Client: My target is a DUF5678 domain-containing protein from a candidate division TA06 bacterium: MAKPTTTKIPGALLDELTAASIDDPKWLAENYSALVRRYPDQFVAVFNKKVVGSHRDISELMRLVDRRLPRVSKLVSTEYLTSKKATVIL

The starting design is a 91-residue minibinder: SERFQRILYEAYREAVEIAKKILGPFRVLFIRAVLRDKILELVSEYREGKVRSAEEGVRLLREFARNYIKEEAEKFLEEIRALLGGEELFS

The two are predicted to dock like this:
Amino acid sequence: MAKPTTTKIPGALLDELTAASIDDPKWLAENYSALVRRYPDQFVAVFNKKVVGSHRDISELMRLVDRRLPRVSKLVSTEYLTSKKATVIL
Amino acid sequence: SERFQRILYEAYREAVEIAKKILGPFRVLFIRAVLRDKILELVSEYREGKVRSAEEGVRLLREFARNYIKEEAEKFLEEIRALLGGEELFS
């Protein structure tokens, strides 16, 4: 955890949490169709509006993400990219 | 196993949306990670034969998510009570 002894949340930490909690899910939803074309029938992990991993198996994806982004791996947005229309409509 | 994971992920999506509505996006950030870890556990248990079907996996995930989200909401309500000066106004 960053510096709990400060009296304020550092601006960089707040930006990072905002990106992970708000921006990345929004970006993923806005770009879902484009991502399905590139990574059909796969899980993807997104951080800072970028795909940081993809895999057909969620466990393998998270191993890859843990390796690539060890400090922030739990902050990634993950989603299954289905080429089948019915599962996307929700 | 791919179908199992896909079906669990649909239930995950539903649970996250419920949590967002109750608790807002910042609190749900950690709930997302916790529920994803539960999916990894259920996938492992499915591969070991301890979870026998997608339907069982979904029931287990939904039960876990409901309980976890309920606990987080109760913590939030206690924070609100403390902010508003306690429970004198509620019976």

How does it sit on the target?

Consultant: The structures and binding effects here all come from computational prediction, with nothing measured. Two binder helices meet the target. On helix 1, Q5 and Y9 lie against the target's F43 and nearby residues, while R13 pairs with its E79. On helix 2, P25, F26 and L29 cover the region around the target's S21, and R32 and R36 hydrogen-bond to target backbone. Further along, the binder's L40 rests on a target helix, and its D37 and R47 form salt bridges.

Client: What does V28T do in helix 2?

Consultant: V28T is predicted to stabilize the complex, so this mutant becomes the template, the design on which further mutations are made. Neither valine nor the more polar threonine keeps contact with the target. Elsewhere, the binder's Y9, F26 and R32 lose some interactions, so the contacts don't explain the gain.

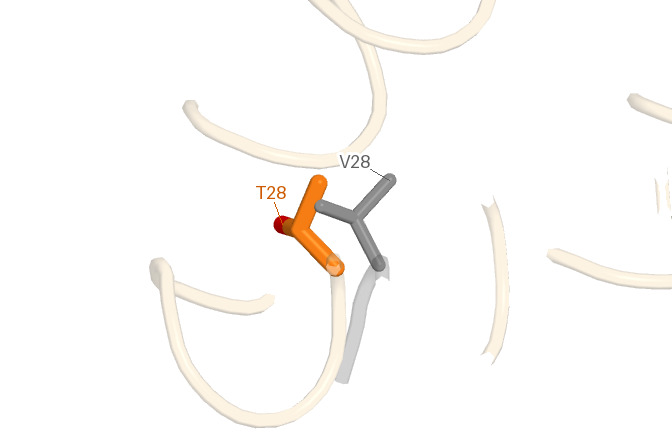
V28T is shown with the old side chain gray and the new one orange; target residues, blue in close-ups, are too distant to appear here. The close-ups each come from a single predicted structure, whose polar contacts are dashed; the text counts only contacts that most of the models share.

Client: And P25S, in the same helix?

Consultant: P25S scores level with the template, which stays as it is. Proline rests against the target's I22, whereas serine only grazes S21 and I22. The binder's Y9 and R32 gain hydrogen bonds to target backbone, which may offset the lost nonpolar contact.

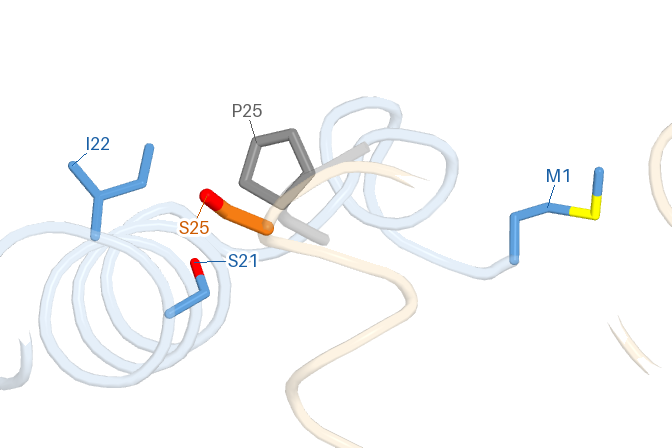
P25S is shown with the target's M1, S21 and I22.

Client: How does E10M fare in helix 1?

Consultant: E10M leaves predicted stability about the same and isn't kept. Neither glutamate nor methionine engages the target consistently, so the added hydrophobic surface probably has nothing to bury itself against.

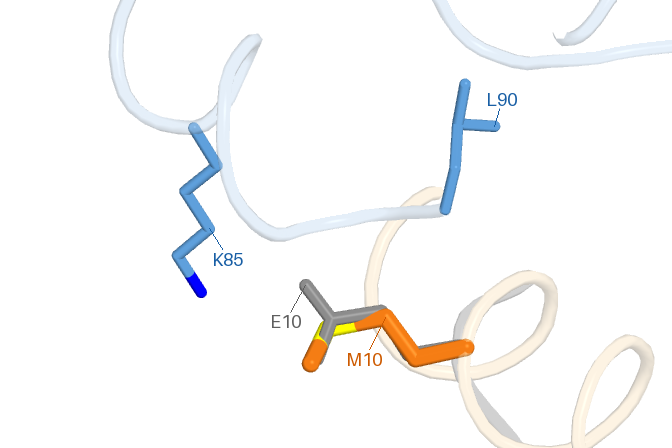
E10M is shown with the target's K85 and L90.

Client: What about L40Y in helix 2?

Consultant: L40Y scores far below the template. Leucine fits against I58, S59 and M62 on a target helix, and tyrosine retains only S59. The binder's R36 also loses its contact with the target's M62 and its hydrogen bond to T78. The rigid, bulkier ring probably fits this patch poorly and disturbs the arginine a turn away.

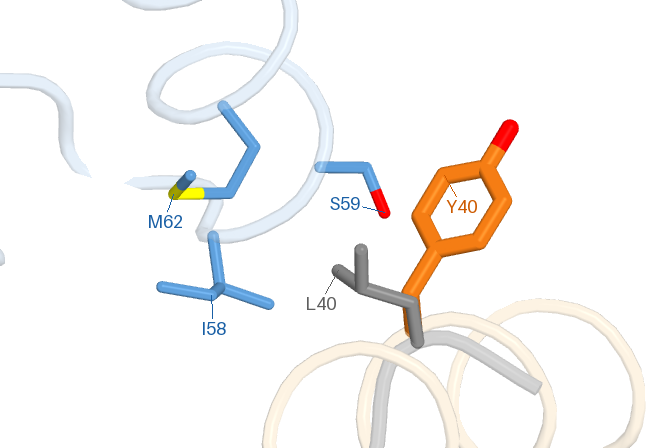
L40Y appears beside the target's I58, S59 and M62.

Client: And R47Y, further along that helix?

Consultant: R47Y is predicted to destabilize the complex. Arginine forms a salt bridge with the target's D57, which tyrosine hardly reaches. A neutral ring cannot replace that charge pairing, the likely reason for the drop.

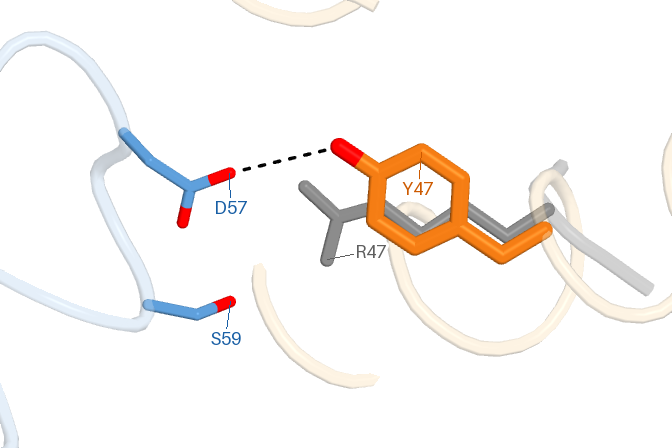
R47Y appears beside the target's D57 and S59.

Client: What happens with R36A, in the middle of helix 2?

Consultant: R36A is predicted to destabilize the complex greatly. Arginine lies along the target's M62 and T78, hydrogen-bonding to T78 and to the backbone of K74 and V76. Its long stem offers nonpolar surface, while its tip donates hydrogen bonds well suited to backbone carbonyls. Alanine simply touches the target's K74, and new contacts from the binder's Y9 and F30 apparently cannot compensate.

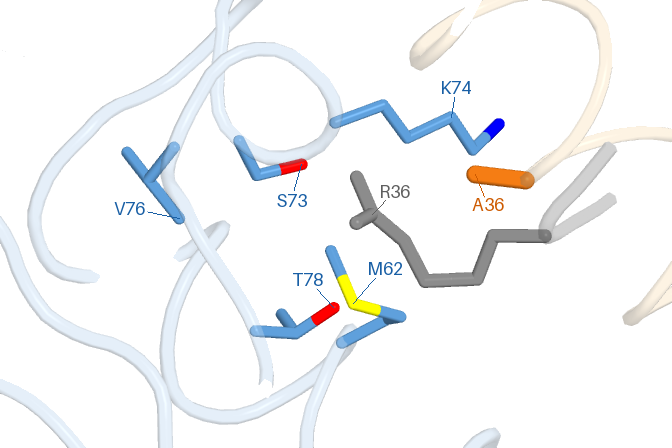
R36A is shown among the target's M62, S73, K74, V76 and T78.

Client: What does L61F do in helix 3?

Consultant: L61F scores above the template and is carried forward with V28T. Neither side chain has a lasting target contact. Elsewhere, the binder's P25 gains contact with the target's S21, and the binder's R32 regains a hydrogen bond to the target's L75 backbone. The larger ring may adjust how the binder's helices sit together, though that is an inference.

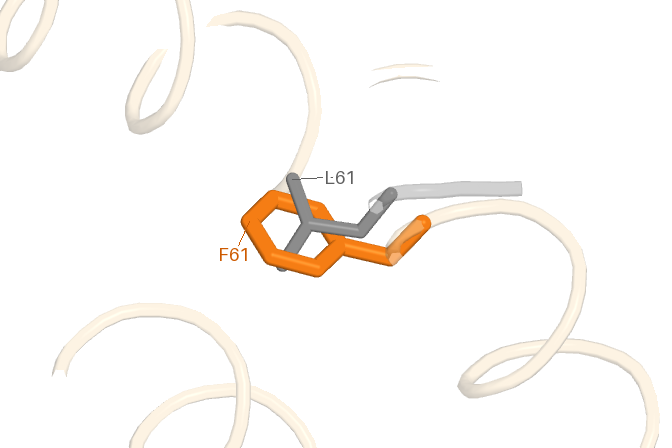
L61F is shown with no target residue near enough to draw.

Client: How about I39M in helix 2?

Consultant: I39M makes no appreciable difference to the prediction, so isoleucine stays. Both side chains merely brush the target's I58. Despite some shifts in other contacts, this peripheral position seems to accept either hydrophobic shape.

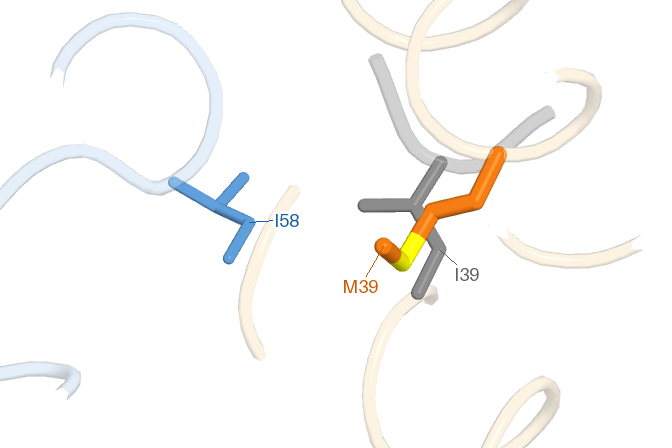
I39M appears beside the target's I58.

Client: And L8A in helix 1?

Consultant: L8A is predicted to stabilize the complex, and it joins V28T/L61F in the template. Neither residue holds a contact with the target, and the rest of the interface is unchanged. Alanine is small and suits helices, but the contacts offer no explanation.

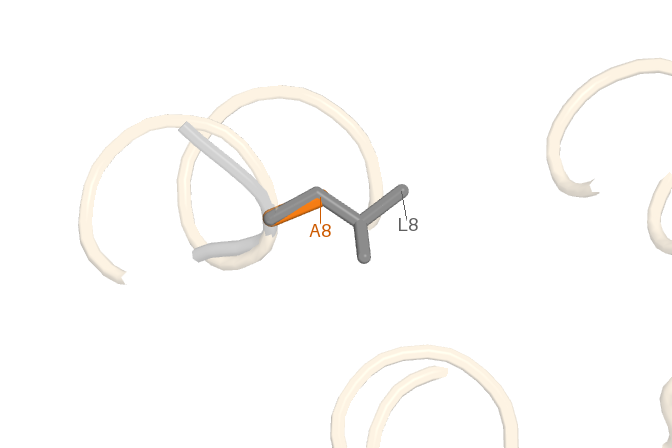
L8A is shown without target residues, none being close enough.

Client: What does its neighbour do as Y9M?

Consultant: Y9M scores below the template. Tyrosine nestles among the target's F43, I58, T78 and E79, and hydrogen-bonds to T78. Methionine keeps F43 and I58 and reaches Y80, but gives up T78 and E79. Hydrophobic contact alone seems insufficient where a ring with a hydroxyl can also engage the target's strand.

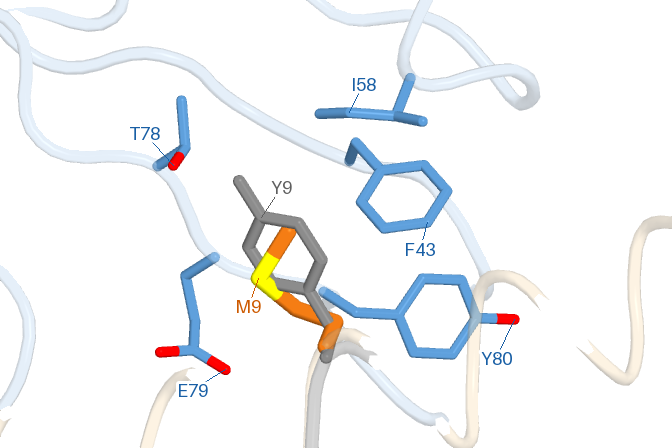
Y9M is shown among the target's F43, I58, T78, E79 and Y80.

Client: And Q5M, a turn earlier?

Consultant: For Q5M, the prediction is a large destabilization. Both side chains lie against the target's F43, D57 and I58, but only glutamine hydrogen-bonds to D57 and the I58 backbone. Since methionine is similar in size and keeps the same neighbours, the comparison points to the amide's hydrogen bonds as what matters.

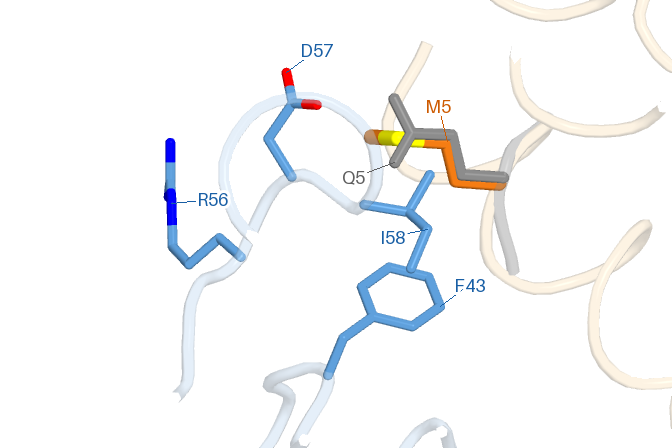
Q5M is shown among the target's F43, R56, D57 and I58.

Client: How does E17D fare, later in helix 1?

Consultant: E17D scores about even with the template and is left out. The mutation shortens the side chain while preserving its charge, and neither version has a regular partner on the target.

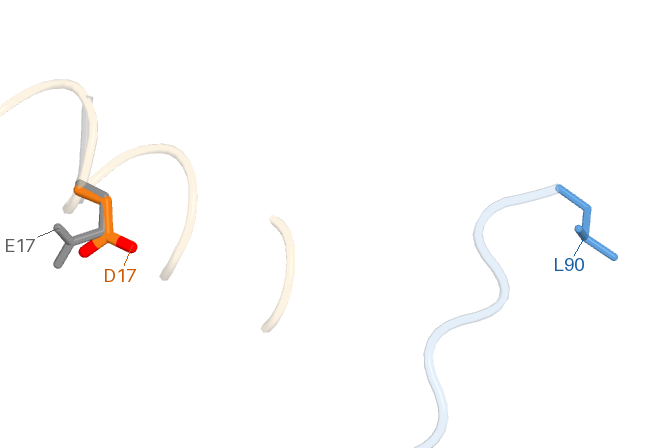
E17D appears with the target's L90.

Client: What about R13K in that helix?

Consultant: R13K is predicted to destabilize the complex. Lysine preserves the salt bridge to the target's E79 and lies against it, but lacks arginine's contact with I89. The binder's F26 also slips off the target's L17. Positive charge is apparently only part of the job, and arginine's longer reach and flat tip may supply the rest.

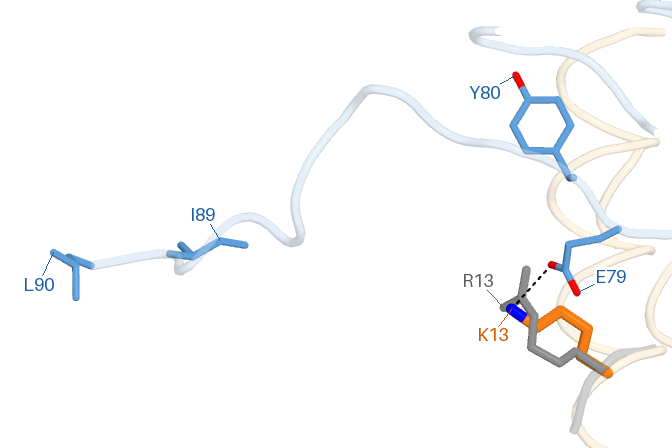
R13K is shown with the target's E79, Y80, I89 and L90.

Client: What happens with A33L in helix 2?

Consultant: The A33L mutant scores below the template. Alanine only skims the target's K74, and leucine makes fuller contact with it. However, the binder's D37 loses its salt bridge to that lysine, and the binder's R32 loses its hydrogen bond to the target's L75 backbone. The extra bulk seems to displace polar interactions worth more than the contact it adds.

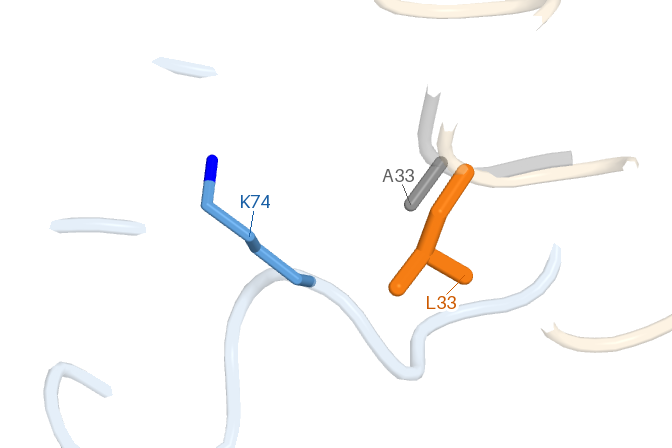
A33L appears beside the target's K74.

Client: And F26H, near the start of helix 2?

Consultant: F26H scores far below the template. Phenylalanine leans on the target's L17, whereas histidine meets T18 instead. The binder's L29 and R32 lose their hold on the target's A20, and its P25 leaves the target's S21. A smaller, more polar ring probably suits the leucine poorly and unsettles this end of the interface.

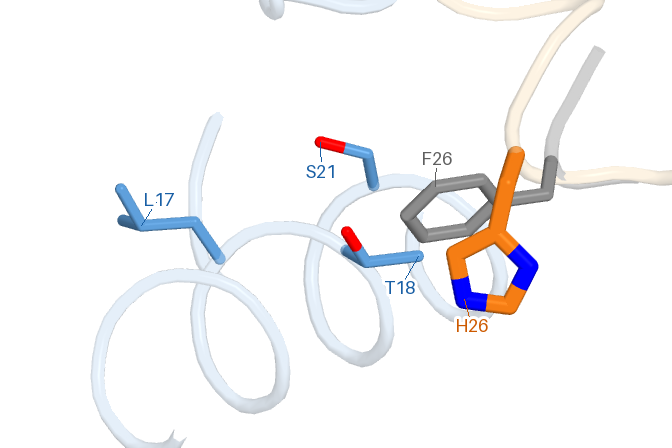
F26H is shown with the target's L17, T18 and S21.

Client: What does L40A do?

Consultant: L40A is predicted to destabilize the complex. Alanine scarcely reaches the target's I58 and S59 and loses M62, while the binder's Q5 sits less snugly against the target's D57 and I58. Together with L40Y, this suggests a patch sized for leucine, which alanine underfills and tyrosine fits badly.

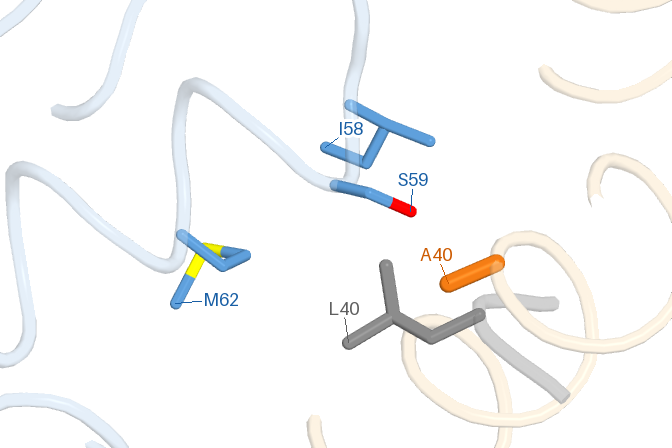
L40A appears beside the target's I58, S59 and M62.

Client: How about F26E?

Consultant: F26E is predicted to destabilize the complex severely. Glutamate loses the target's L17 and makes only glancing contact with T18, while the binder's L29 comes away from the target's A20 and S21. As with histidine, a polar replacement loosens neighbouring contacts, supporting a need for hydrophobic surface here.

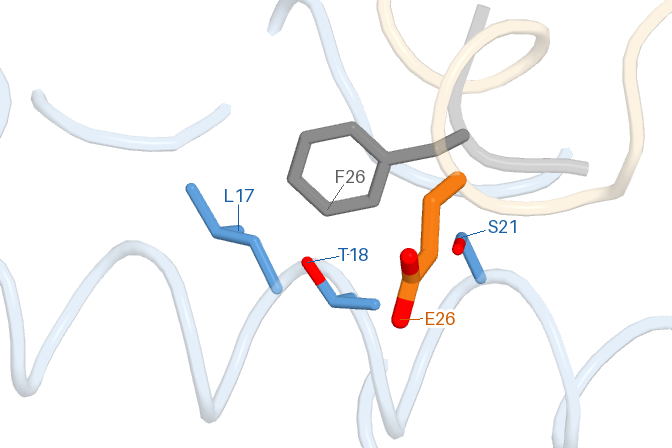
F26E is shown with the target's L17, T18 and S21.

Client: And R36L?

Consultant: R36L scores below the template. Leucine makes nonpolar contact with the target's I58, M62 and K74, but cannot form arginine's hydrogen bonds to T78 and the K74 and V76 backbone. The penalty is milder than that of R36A on an earlier template, suggesting that bulk recovers part of arginine's contribution.

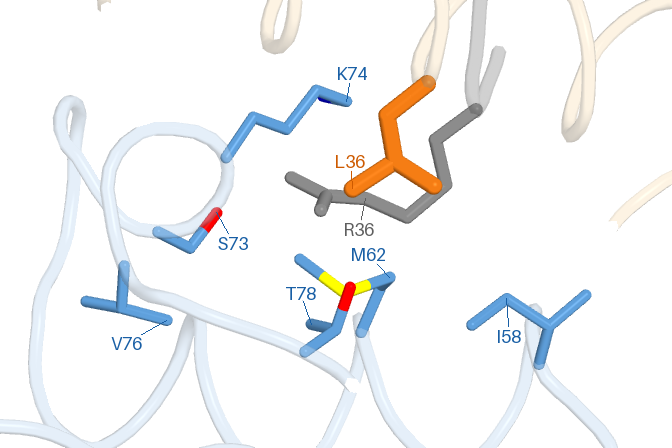
R36L is shown among the target's I58, M62, S73, K74, V76 and T78.

Client: Which design comes out best overall?

Consultant: The V28T/L61F/L8A mutant, which scores far above the start and has a confidently predicted interface: SERFQRIAYEAYREAVEIAKKILGPFRTLFIRAVLRDKILELVSEYREGKVRSAEEGVRLFREFARNYIKEEAEKFLEEIRALLGGEELFS

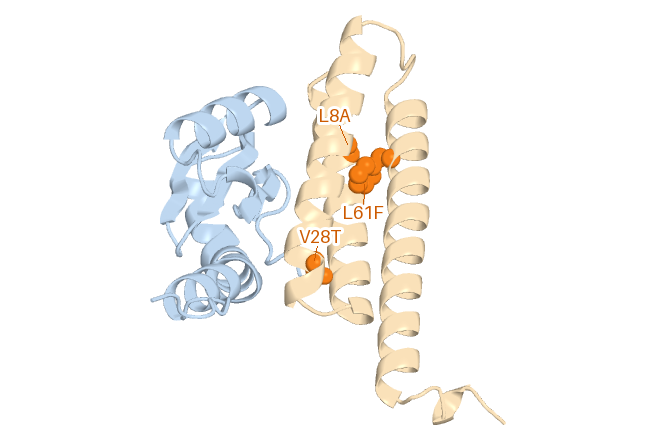
The whole final complex is shown with the target pale blue, the binder pale orange and the binder's A8, T28 and F61 side chains as orange spheres.

Client: So what does this target want from a binder?

Consultant: On helix 1, the predictions favor well-placed polar groups: the Q5 amide for the target's D57 and I58 backbone, the Y9 ring and hydroxyl for its F43 and T78, and arginine at 13 for its E79 and I89.

On helix 2, they favor a hydrophobic ring at 26 against the target's L17, and leucine at 40 against its I58 and M62. Arginine is preferred at 36, for the target's T78 and the backbone of K74 and V76, and at 47, for its D57. A small residue at 33 appears to leave room for the binder's D37 to pair with the target's K74.

They disfavor trading hydrogen bonds or salt bridges for nonpolar contact, making position 26 polar, enlarging 33, or markedly resizing 40. The predicted gains all come from binder positions 8, 28 and 61, which lack persistent target contacts, so the favored approach is to preserve the interface side chains and explore the scaffold around them.